The binder covers a largely helical face of restriction endonuclease subunit S from Eubacterium, where aromatic and aliphatic side chains lie among charged ones. The binding verdicts here come from computed assessments of predicted structures, with nothing measured.

Target: MNYLTELLAFYRWLETREMSPMLQAYWHLLMFFNNKAAVQGEDGRWYWPVHFKVTNGDVSRFLGLSDRFQVNAQRKHLIRHGRIDYTPHVSQHAGNYRIKPFDTGLCEVEVSVMDTGHKRLVWTQGVTREATPAAPFINSINNKTGILYGSVPEAASVSNGFNLLPELTGAEKAAIASLYPWDEVARFNAMWAARERKQLEQQKRDREQQAFFAAGKDKK

Starting 66-residue minibinder: SDDDDMYALFDAALREFRDSAGDDPEEQAQVQQMSQEFDAAFNSGDFPKAFSLIMELVRLLWRRFQ

The predicted pose of the binder on its target:
């Protein structure tokens, strides 16, 4: 099961449905916890379990729901949409969730968990289909040294943060300051907007240069 | 922890956005603002808001696969 592919399939499915933002958040939260519950089989591959546990306390905390009745009400609505199953526990323990995958090629299969040998029911591609590669999210979330931000810093996406804004020159700062000599808030906002425009202009030039090189390479 | 895993999820979604990115500067600026808002929400313990920003980033990714 590919975590991001299932998330994207959810939004495609929503094009013909009405689902509240809270219910959408609840489904996303369940996907998050299902991914955290991933197990490594004795074959070394990572799998999402078919059944996983989430406490009402975690749902309440991450969704900002104030009490147990709100959690129960939202869960009932989410079940009615047909994307999850839920089995309550007899006591105050976490209930069991099952997310219905959008990928119809996934099957429920029992695997032996690495190191323990315990059997777990997991999602996998059917025997008649090519095995899906281990999803990057599973490896990054469940491996502290393999968290995506720390494993390959030199990739094309390496940065100290998205879209670091370019600095203004002294002349540019002076020009803006002269327009807002006594309004510090307006001056700050104008400088920030100017930095954003510089970044957008550089990105536009980079795209035009890339398109120029692509056209020269007969990119049909 | 669940909190650190949520931060890692946002970073992973951000990476997928960069790797699939078109050149639309408005989307790039929106994602930069979402990253700043996520850090503020996460560091202040506003996890409902932090999680909603993850959802918005995934919605932006979906638009690229239509």
């Amino acid at each position: 099961m590919n975590y991001l592919t299932e998330l994207l399939a959810f939004y495609r499915w929503l094009e013909t449905r009405e689902m509240s933002p809270m219910l959408q958040a609840y489904w996303h939260l369940l996907m998050f916890f299902n991914n955290k519950a991933a197990v490594q089989g004795e074959d070394g591959r990572w799998y999402w379990p078919v059944h996983f546990k989430v406490t009402n306390g975690d749902v309440s905390r991450f969704l900002g729901l104030s009490d147990r009745f709100q959690v129960n009400a939202q869960r009932k609505h989410l079940i009615r949409h047909g994307r999850i199953d839920y089995t309550p526990h007899v006591s105050q323990h976490a209930g069991n969730y099952r997310i219905k995958p959008f990928d119809t090629g996934l099957c429920e299969v029992e695997v032996s968990v690495m190191d323990t040998g315990h059997k777990r029911l997991v999602w996998t591609q059917g025997v008649t289909r090519e095995a899906t590669p281990a999803a990057p999210f599973i490896n990054s979330i469940n491996n502290k040294t393999g968290i995506l931000y720390g494993s390959v810093p030199e990739a094309a996406s390496v940065s100290n943060g998205f879209n670091l804004l370019p600095e203004l020159t002294g002349a540019e700062k002076a020009a803006i300051a002269s327009l807002y000599p006594w309004d510090e808030v307006a001056r700050f906002n104008a400088m920030w907007a100017a930095r954003e425009r510089k970044q957008l202009e550089q990105q536009k030039r980079d795209r035009e240069q890339q398109a120029f090189f692509a056209a020269g390479k007969d990119k049909k | 922890s669940d909190d650190d895993d949520m931060y890692a999820l946002f970073d992973a979604a951000l990476r997928e956005f960069r790797d699939s990115a078109g050149d639309d500067p408005e989307e790039q600026a929106q994602v930069q603002q979402m990253s700043q808002e996520f850090d503020a929400a996460f560091n202040s313990g506003d996890f409902p808001k932090a999680f909603s920003l993850i959802m918005e980033l995934v919605r932006l990714l979906w638009r690229r696969f239509q």

Binder helix 1 starts against target Phe32, Lys36 and Phe62, while helix 3 runs past target His28, Tyr11 and Leu8. Each design edits the incumbent, the best binder so far. Edited positions are always the binder's, and the residues they touch are the target's.

## Design 1: position 8

The edit p.Ala8Ile replaces a helix 1 alanine that grazes target Ile147. This binder is predicted to bind about as strongly as the incumbent, which stays. The pose shifts and isoleucine finds no steady partner, so its bulk apparently goes unused.

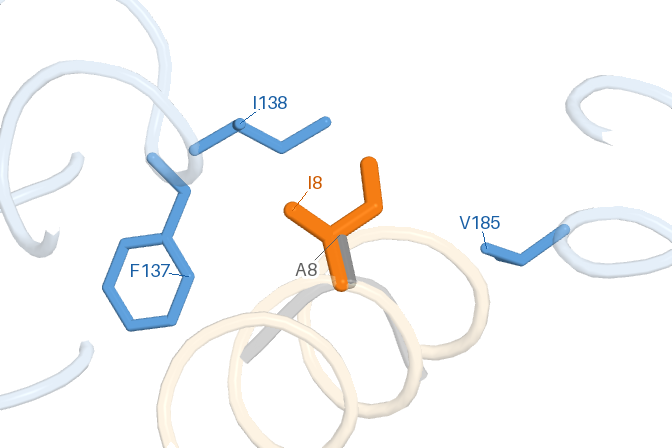
p.Ala8Ile near target Phe137, Ile138 and Val185, with the old side chain gray, the new one orange and target residues blue. The close-ups each come from a single predicted structure, whose polar contacts are dashed; the discussion ignores those that don't recur across predictions.

## Design 2: positions 27 and 47

In p.Glu27Tyr/p.Phe47Ser, the helix 2 glutamate has no steady contact, and the loop phenylalanine rests on target Phe62. Adding these edits should make binding much tighter, so both carry forward. In a shifted pose, Tyr27 brushes target Asn160 and Phe162, while Ser47 keeps the Phe62 contact and hydrogen-bonds to Arg61. A polar group plausibly suits that arginine, though neither edit is isolated.

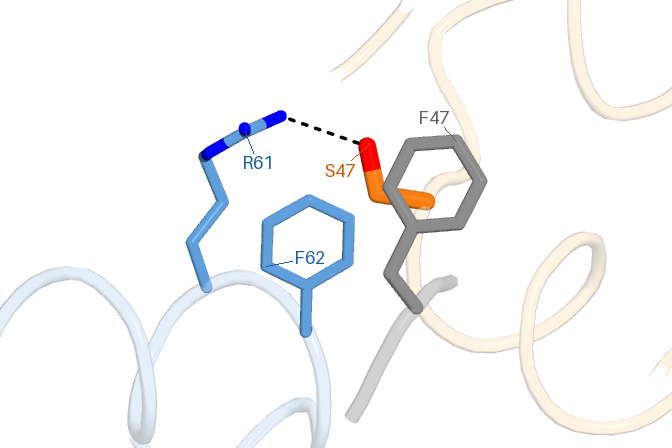
p.Phe47Ser with target Arg61 and Phe62.

## Design 3: position 64

The edit p.Arg64Ser shortens a helix 3 residue that skims target Ala155 and Ala156. Modeling suggests that the binder loses much of its affinity. Serine makes no steady contact, and the binder shifts, parting from target Phe137, Asn163 and Leu164. Arginine's faint contacts hardly explain so large a loss.

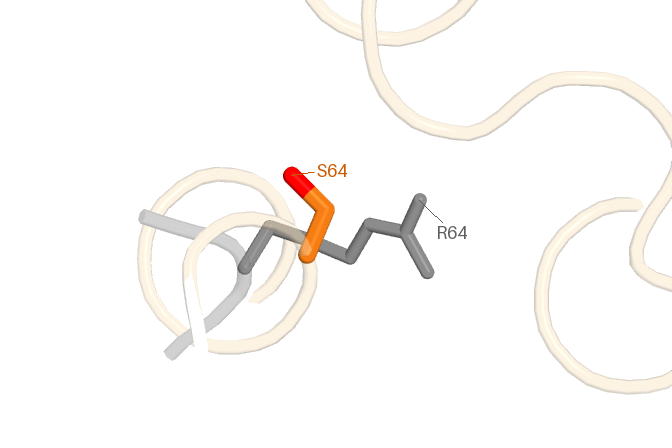
p.Arg64Ser, with no target residue close enough to draw.

## Design 4: positions 26 and 59

With p.Glu26Asn/p.Arg59Ala, the old glutamate just reaches target Asn163, while the helix 3 arginine lies against Tyr11 and forms a salt bridge with Glu196. Relative to the incumbent, the predicted interaction is far weaker. No reliable pose emerges. Losing arginine's packing and charge is the likelier cause, but the edits are not separated.

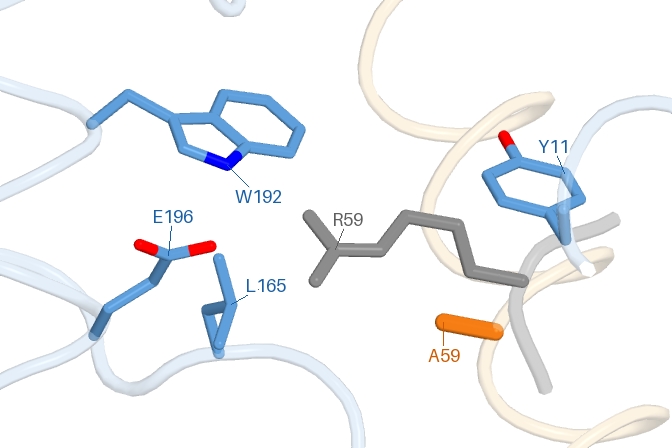
p.Arg59Ala overlaid on the earlier pose, with target Tyr11, Leu165, Trp192 and Glu196.

## Design 5: position 47

The edit p.Ser47Asp replaces the serine that hydrogen-bonds to target Arg61 and touches Phe62. This binder is predicted to bind more strongly and becomes the incumbent. Asp47 packs against both residues and forms a salt bridge with Arg61, so charge pairing probably improves on the neutral hydroxyl.

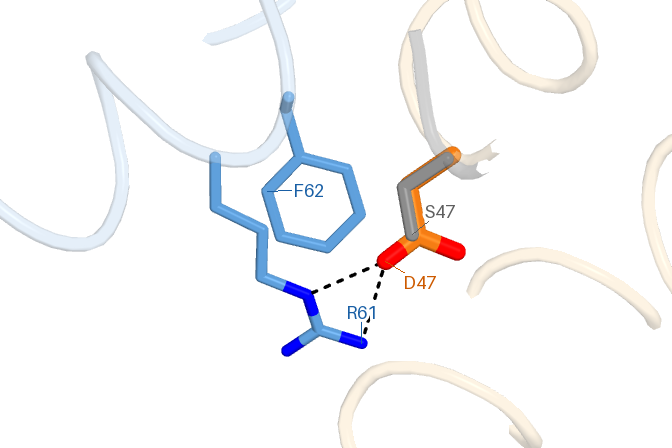
p.Ser47Asp with target Arg61 and Phe62.

## Design 6: positions 3 and 13

In helix 1, p.Asp3Ser/p.Ala13Leu replaces an aspartate paired with target Arg61 and an alanine without steady contact. These edits should tighten binding, and both are kept. Ser3 hydrogen-bonds to Arg61, and Leu13 lightly touches target Leu4 and Leu7. Binder Glu16 also reaches target Leu4, and binder Arg64 reaches Phe162. Perhaps Asp47 makes another acid at Arg61 unnecessary, or leucine improves packing; the credit cannot be divided.

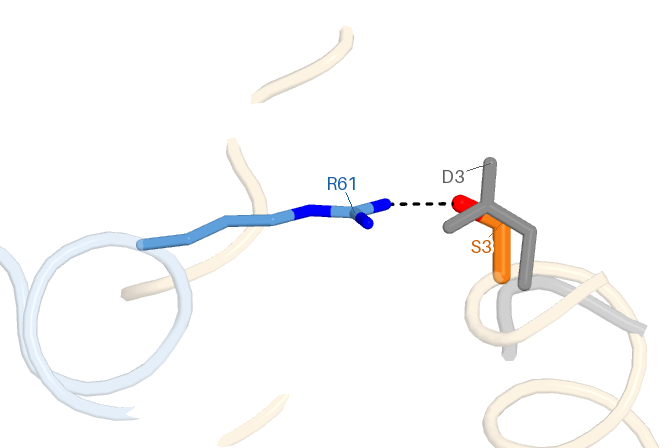
p.Asp3Ser with target Arg61.

## Design 7: position 63

The edit p.Arg63Glu reverses a helix 3 charge that has no steady target partner. Modeling suggests that the binder loses affinity. Glutamate finds no partner either, but the pose shifts, separating binder Tyr27, Met34 and Lys49 from target Phe162, Leu164 and Glu167, respectively. The effect may be indirect, perhaps electrostatic.

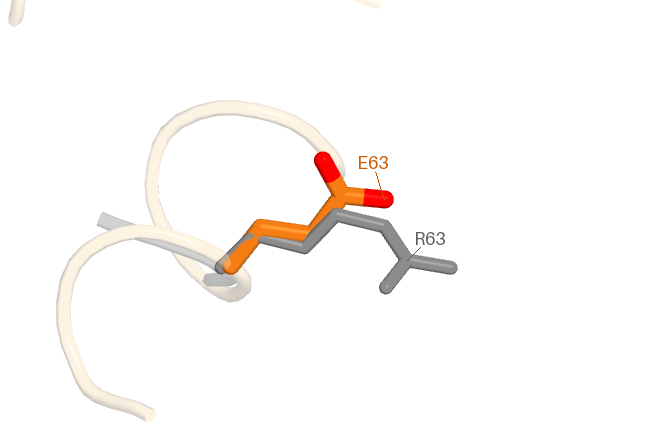
p.Arg63Glu, with no target residue close enough to draw.

## Design 8: position 62

The edit p.Trp62Val replaces a helix 3 ring spread across target Leu8, Tyr11, Arg12 and Glu15. The predicted interaction is far weaker than the incumbent's. Valine retains only Leu8 and Tyr11, and the binder moves. This patch seems to need a broad side chain.

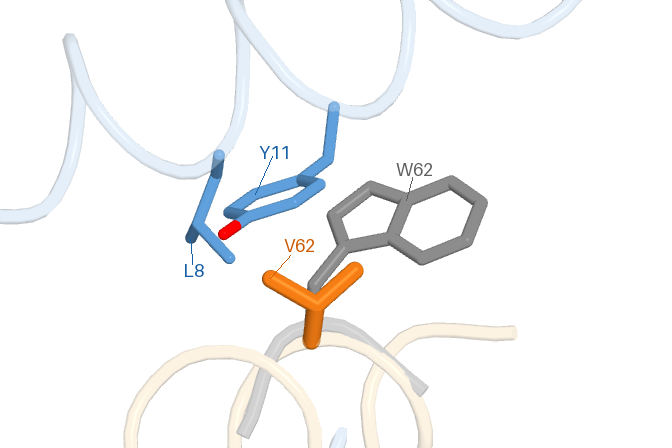
p.Trp62Val with target Leu8 and Tyr11.

## Design 9: positions 34 and 63

In p.Met34Leu/p.Arg63Glu, the helix 2 methionine rests on target Leu164, and the arginine has no steady contact. This binder is predicted to bind far more weakly. Neither replacement holds a contact in the shifted pose. The drop exceeds that of p.Arg63Glu alone, suggesting that branched leucine cannot match methionine's flexible reach.

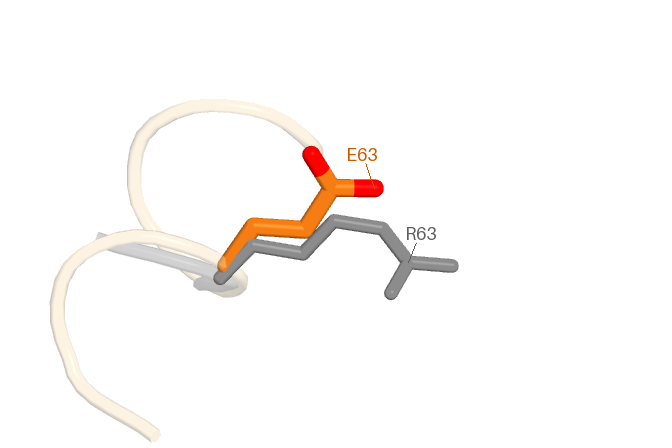
p.Arg63Glu in the double variant, with no target residue close enough to draw.

## Design 10: positions 34 and 52

The pair p.Met34Leu/p.Ser52Arg replaces the methionine on target Leu164 and a helix 3 serine grazing Trp192. Adding these edits should weaken binding. The pose shifts, Leu34 again lacks a partner, and Arg52 only brushes target Pro21 and Met22. The lost methionine contact is a plausible cause, though arginine could contribute.

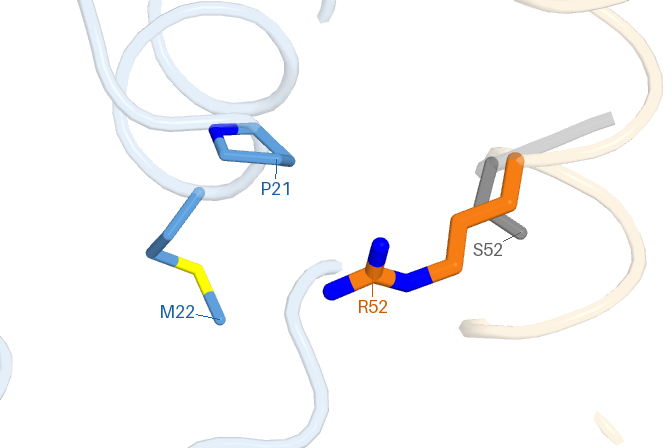
p.Ser52Arg with target Pro21 and Met22.

## Design 11: positions 52 and 62

With p.Ser52Arg/p.Trp62Val, the serine beside target Trp192 goes, along with the tryptophan spanning Leu8, Tyr11, Arg12 and Glu15. Modeling suggests a large loss of affinity. The binder shifts, Arg52 has no steady partner, and Val62 holds only Leu8 and Tyr11. Given design 8, losing tryptophan probably suffices to explain this.

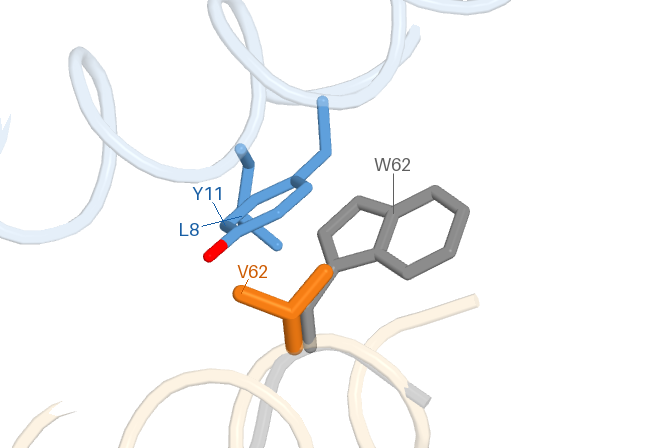
p.Trp62Val in the double variant, with target Leu8 and Tyr11.

## Design 12: position 27

The edit p.Tyr27Leu replaces a tyrosine that by now packs against target Phe162 and hydrogen-bonds to the Asn160 backbone. Relative to the incumbent, the predicted interaction is weaker. Leucine keeps neither contact, and the pose changes. Tyrosine's ring and hydroxyl likely suit this target loop better than hydrophobicity alone.

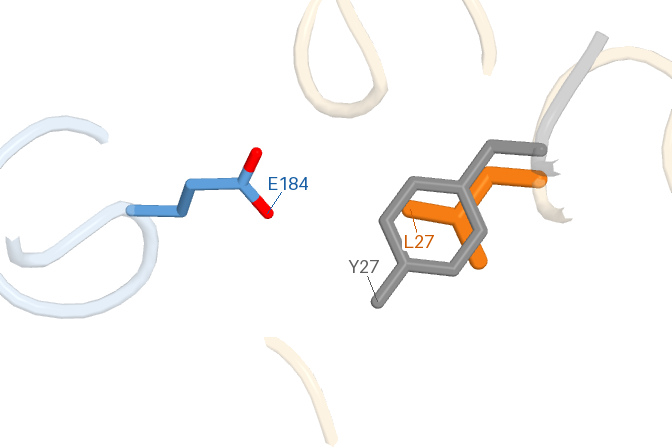
p.Tyr27Leu with target Glu184.

## Design 13: position 51

The edit p.Phe51Tyr adds a hydroxyl to a helix 3 ring nestled against target His28, Leu29 and Phe32. This binder is predicted to bind far more weakly. Tyr51 hydrogen-bonds to the backbone of His28 and Leu29 but loses Phe32. The new bonds probably fail to repay disturbed packing and the burial of a polar group.

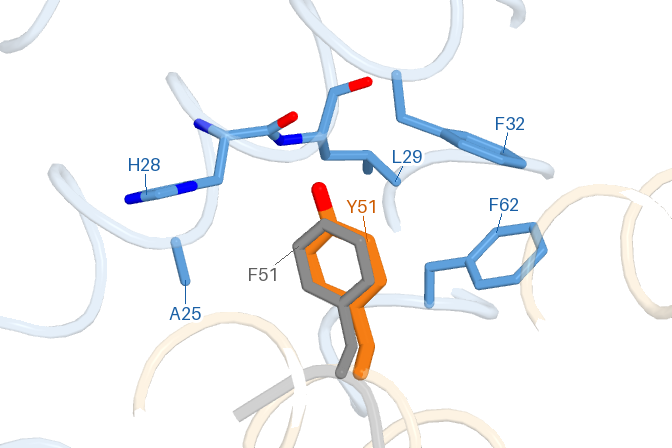
p.Phe51Tyr with target Ala25, His28, Leu29, Phe32 and Phe62.

## Design 14: positions 24 and 52

In p.Asp24Asn/p.Ser52Arg, the loop aspartate has no steady contact, and the serine skims target Trp192. These edits should leave binding about the same, and neither is kept. Asn24 stays unengaged, while Arg52 packs on Trp192 near target Arg195, where repulsion may offset the packing. This tolerance points further toward Leu34 as the liability in design 10.

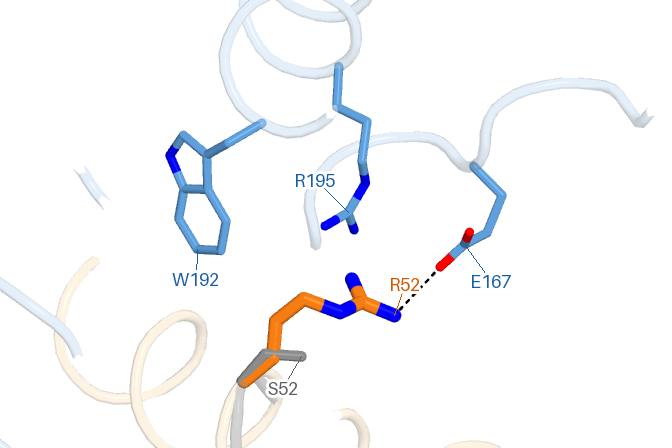
p.Ser52Arg with target Glu167, Trp192 and Arg195.

## Design 15: positions 17 and 22

The pair p.Phe17Val/p.Gly22Pro replaces a helix 1 ring on target Phe162 and a loop glycine with no steady partner. Modeling suggests that the binder roughly retains its affinity; the incumbent stays. Val17 loses contact and Pro22 grazes target Glu184. The shifted pose also separates binder Tyr27 and Met34 from their partners, but may compensate by bringing binder Leu9, Glu16 and Ser20 to target Phe162, Arg195 and Phe188, respectively.

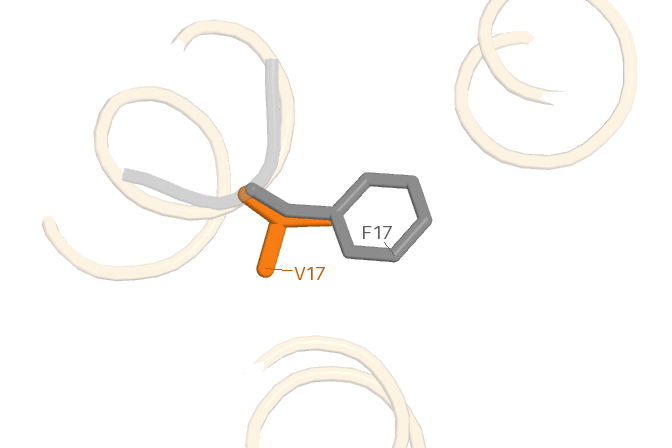
p.Phe17Val, with no target residue close enough to draw.

## Design 16: positions 8 and 65

In p.Ala8Val/p.Phe65Met, the alanine now brushes target Phe137, and the helix 3 phenylalanine rests on Leu8 and Val152. The predicted interaction is about as strong as the incumbent's, so neither edit carries forward. Val8 meets target Ile138, while Met65 keeps Leu8 and trades Val152 for Tyr149. These look like comparable hydrophobic contacts.

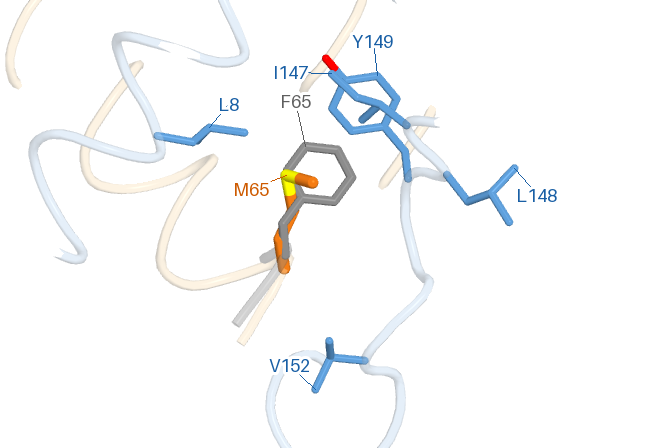
p.Phe65Met with target Leu8, Ile147, Leu148, Tyr149 and Val152.

## What the predictions favor

The overall best is design 6, carrying p.Asp3Ser/p.Ala13Leu/p.Glu27Tyr/p.Phe47Asp. It is predicted to bind far more strongly than the starting binder, with a confidently modeled interface.

Final sequence: SDSDDMYALFDALLREFRDSAGDDPEYQAQVQQMSQEFDAAFNSGDDPKAFSLIMELVRLLWRRFQ

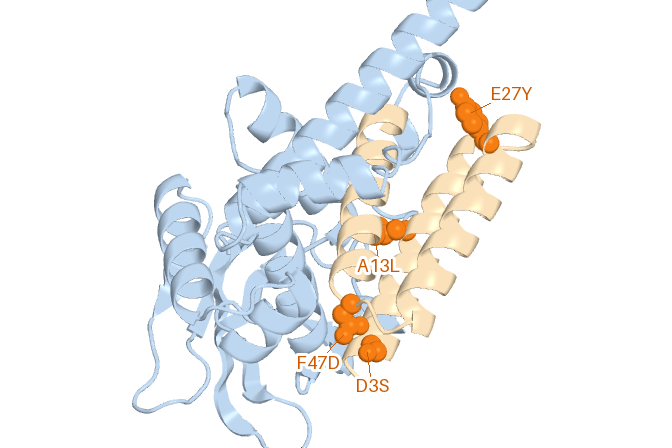
The final complex, with the target pale blue, the binder pale orange and side chains that differ from the start as orange spheres.

On binder helix 3, the predictions favor an unsubstituted ring at 51 against target His28, Leu29 and Phe32, and broad Trp62 over target Leu8 through Glu15. Arg59, between target Tyr11 and Glu196, probably matters too. Target Arg61 favors an acid at binder position 47 and accepts serine at 3. The target loop from Asn160 to Leu164 suits a hydrogen-bonding aromatic at binder position 27 and flexible methionine at 34.

The predictions argue against a hydroxyl on the ring at 51, valine at 62 and leucine at 27 or 34. They also disfavor glutamate at 63 and serine at 64, although the original arginines there make little direct contact.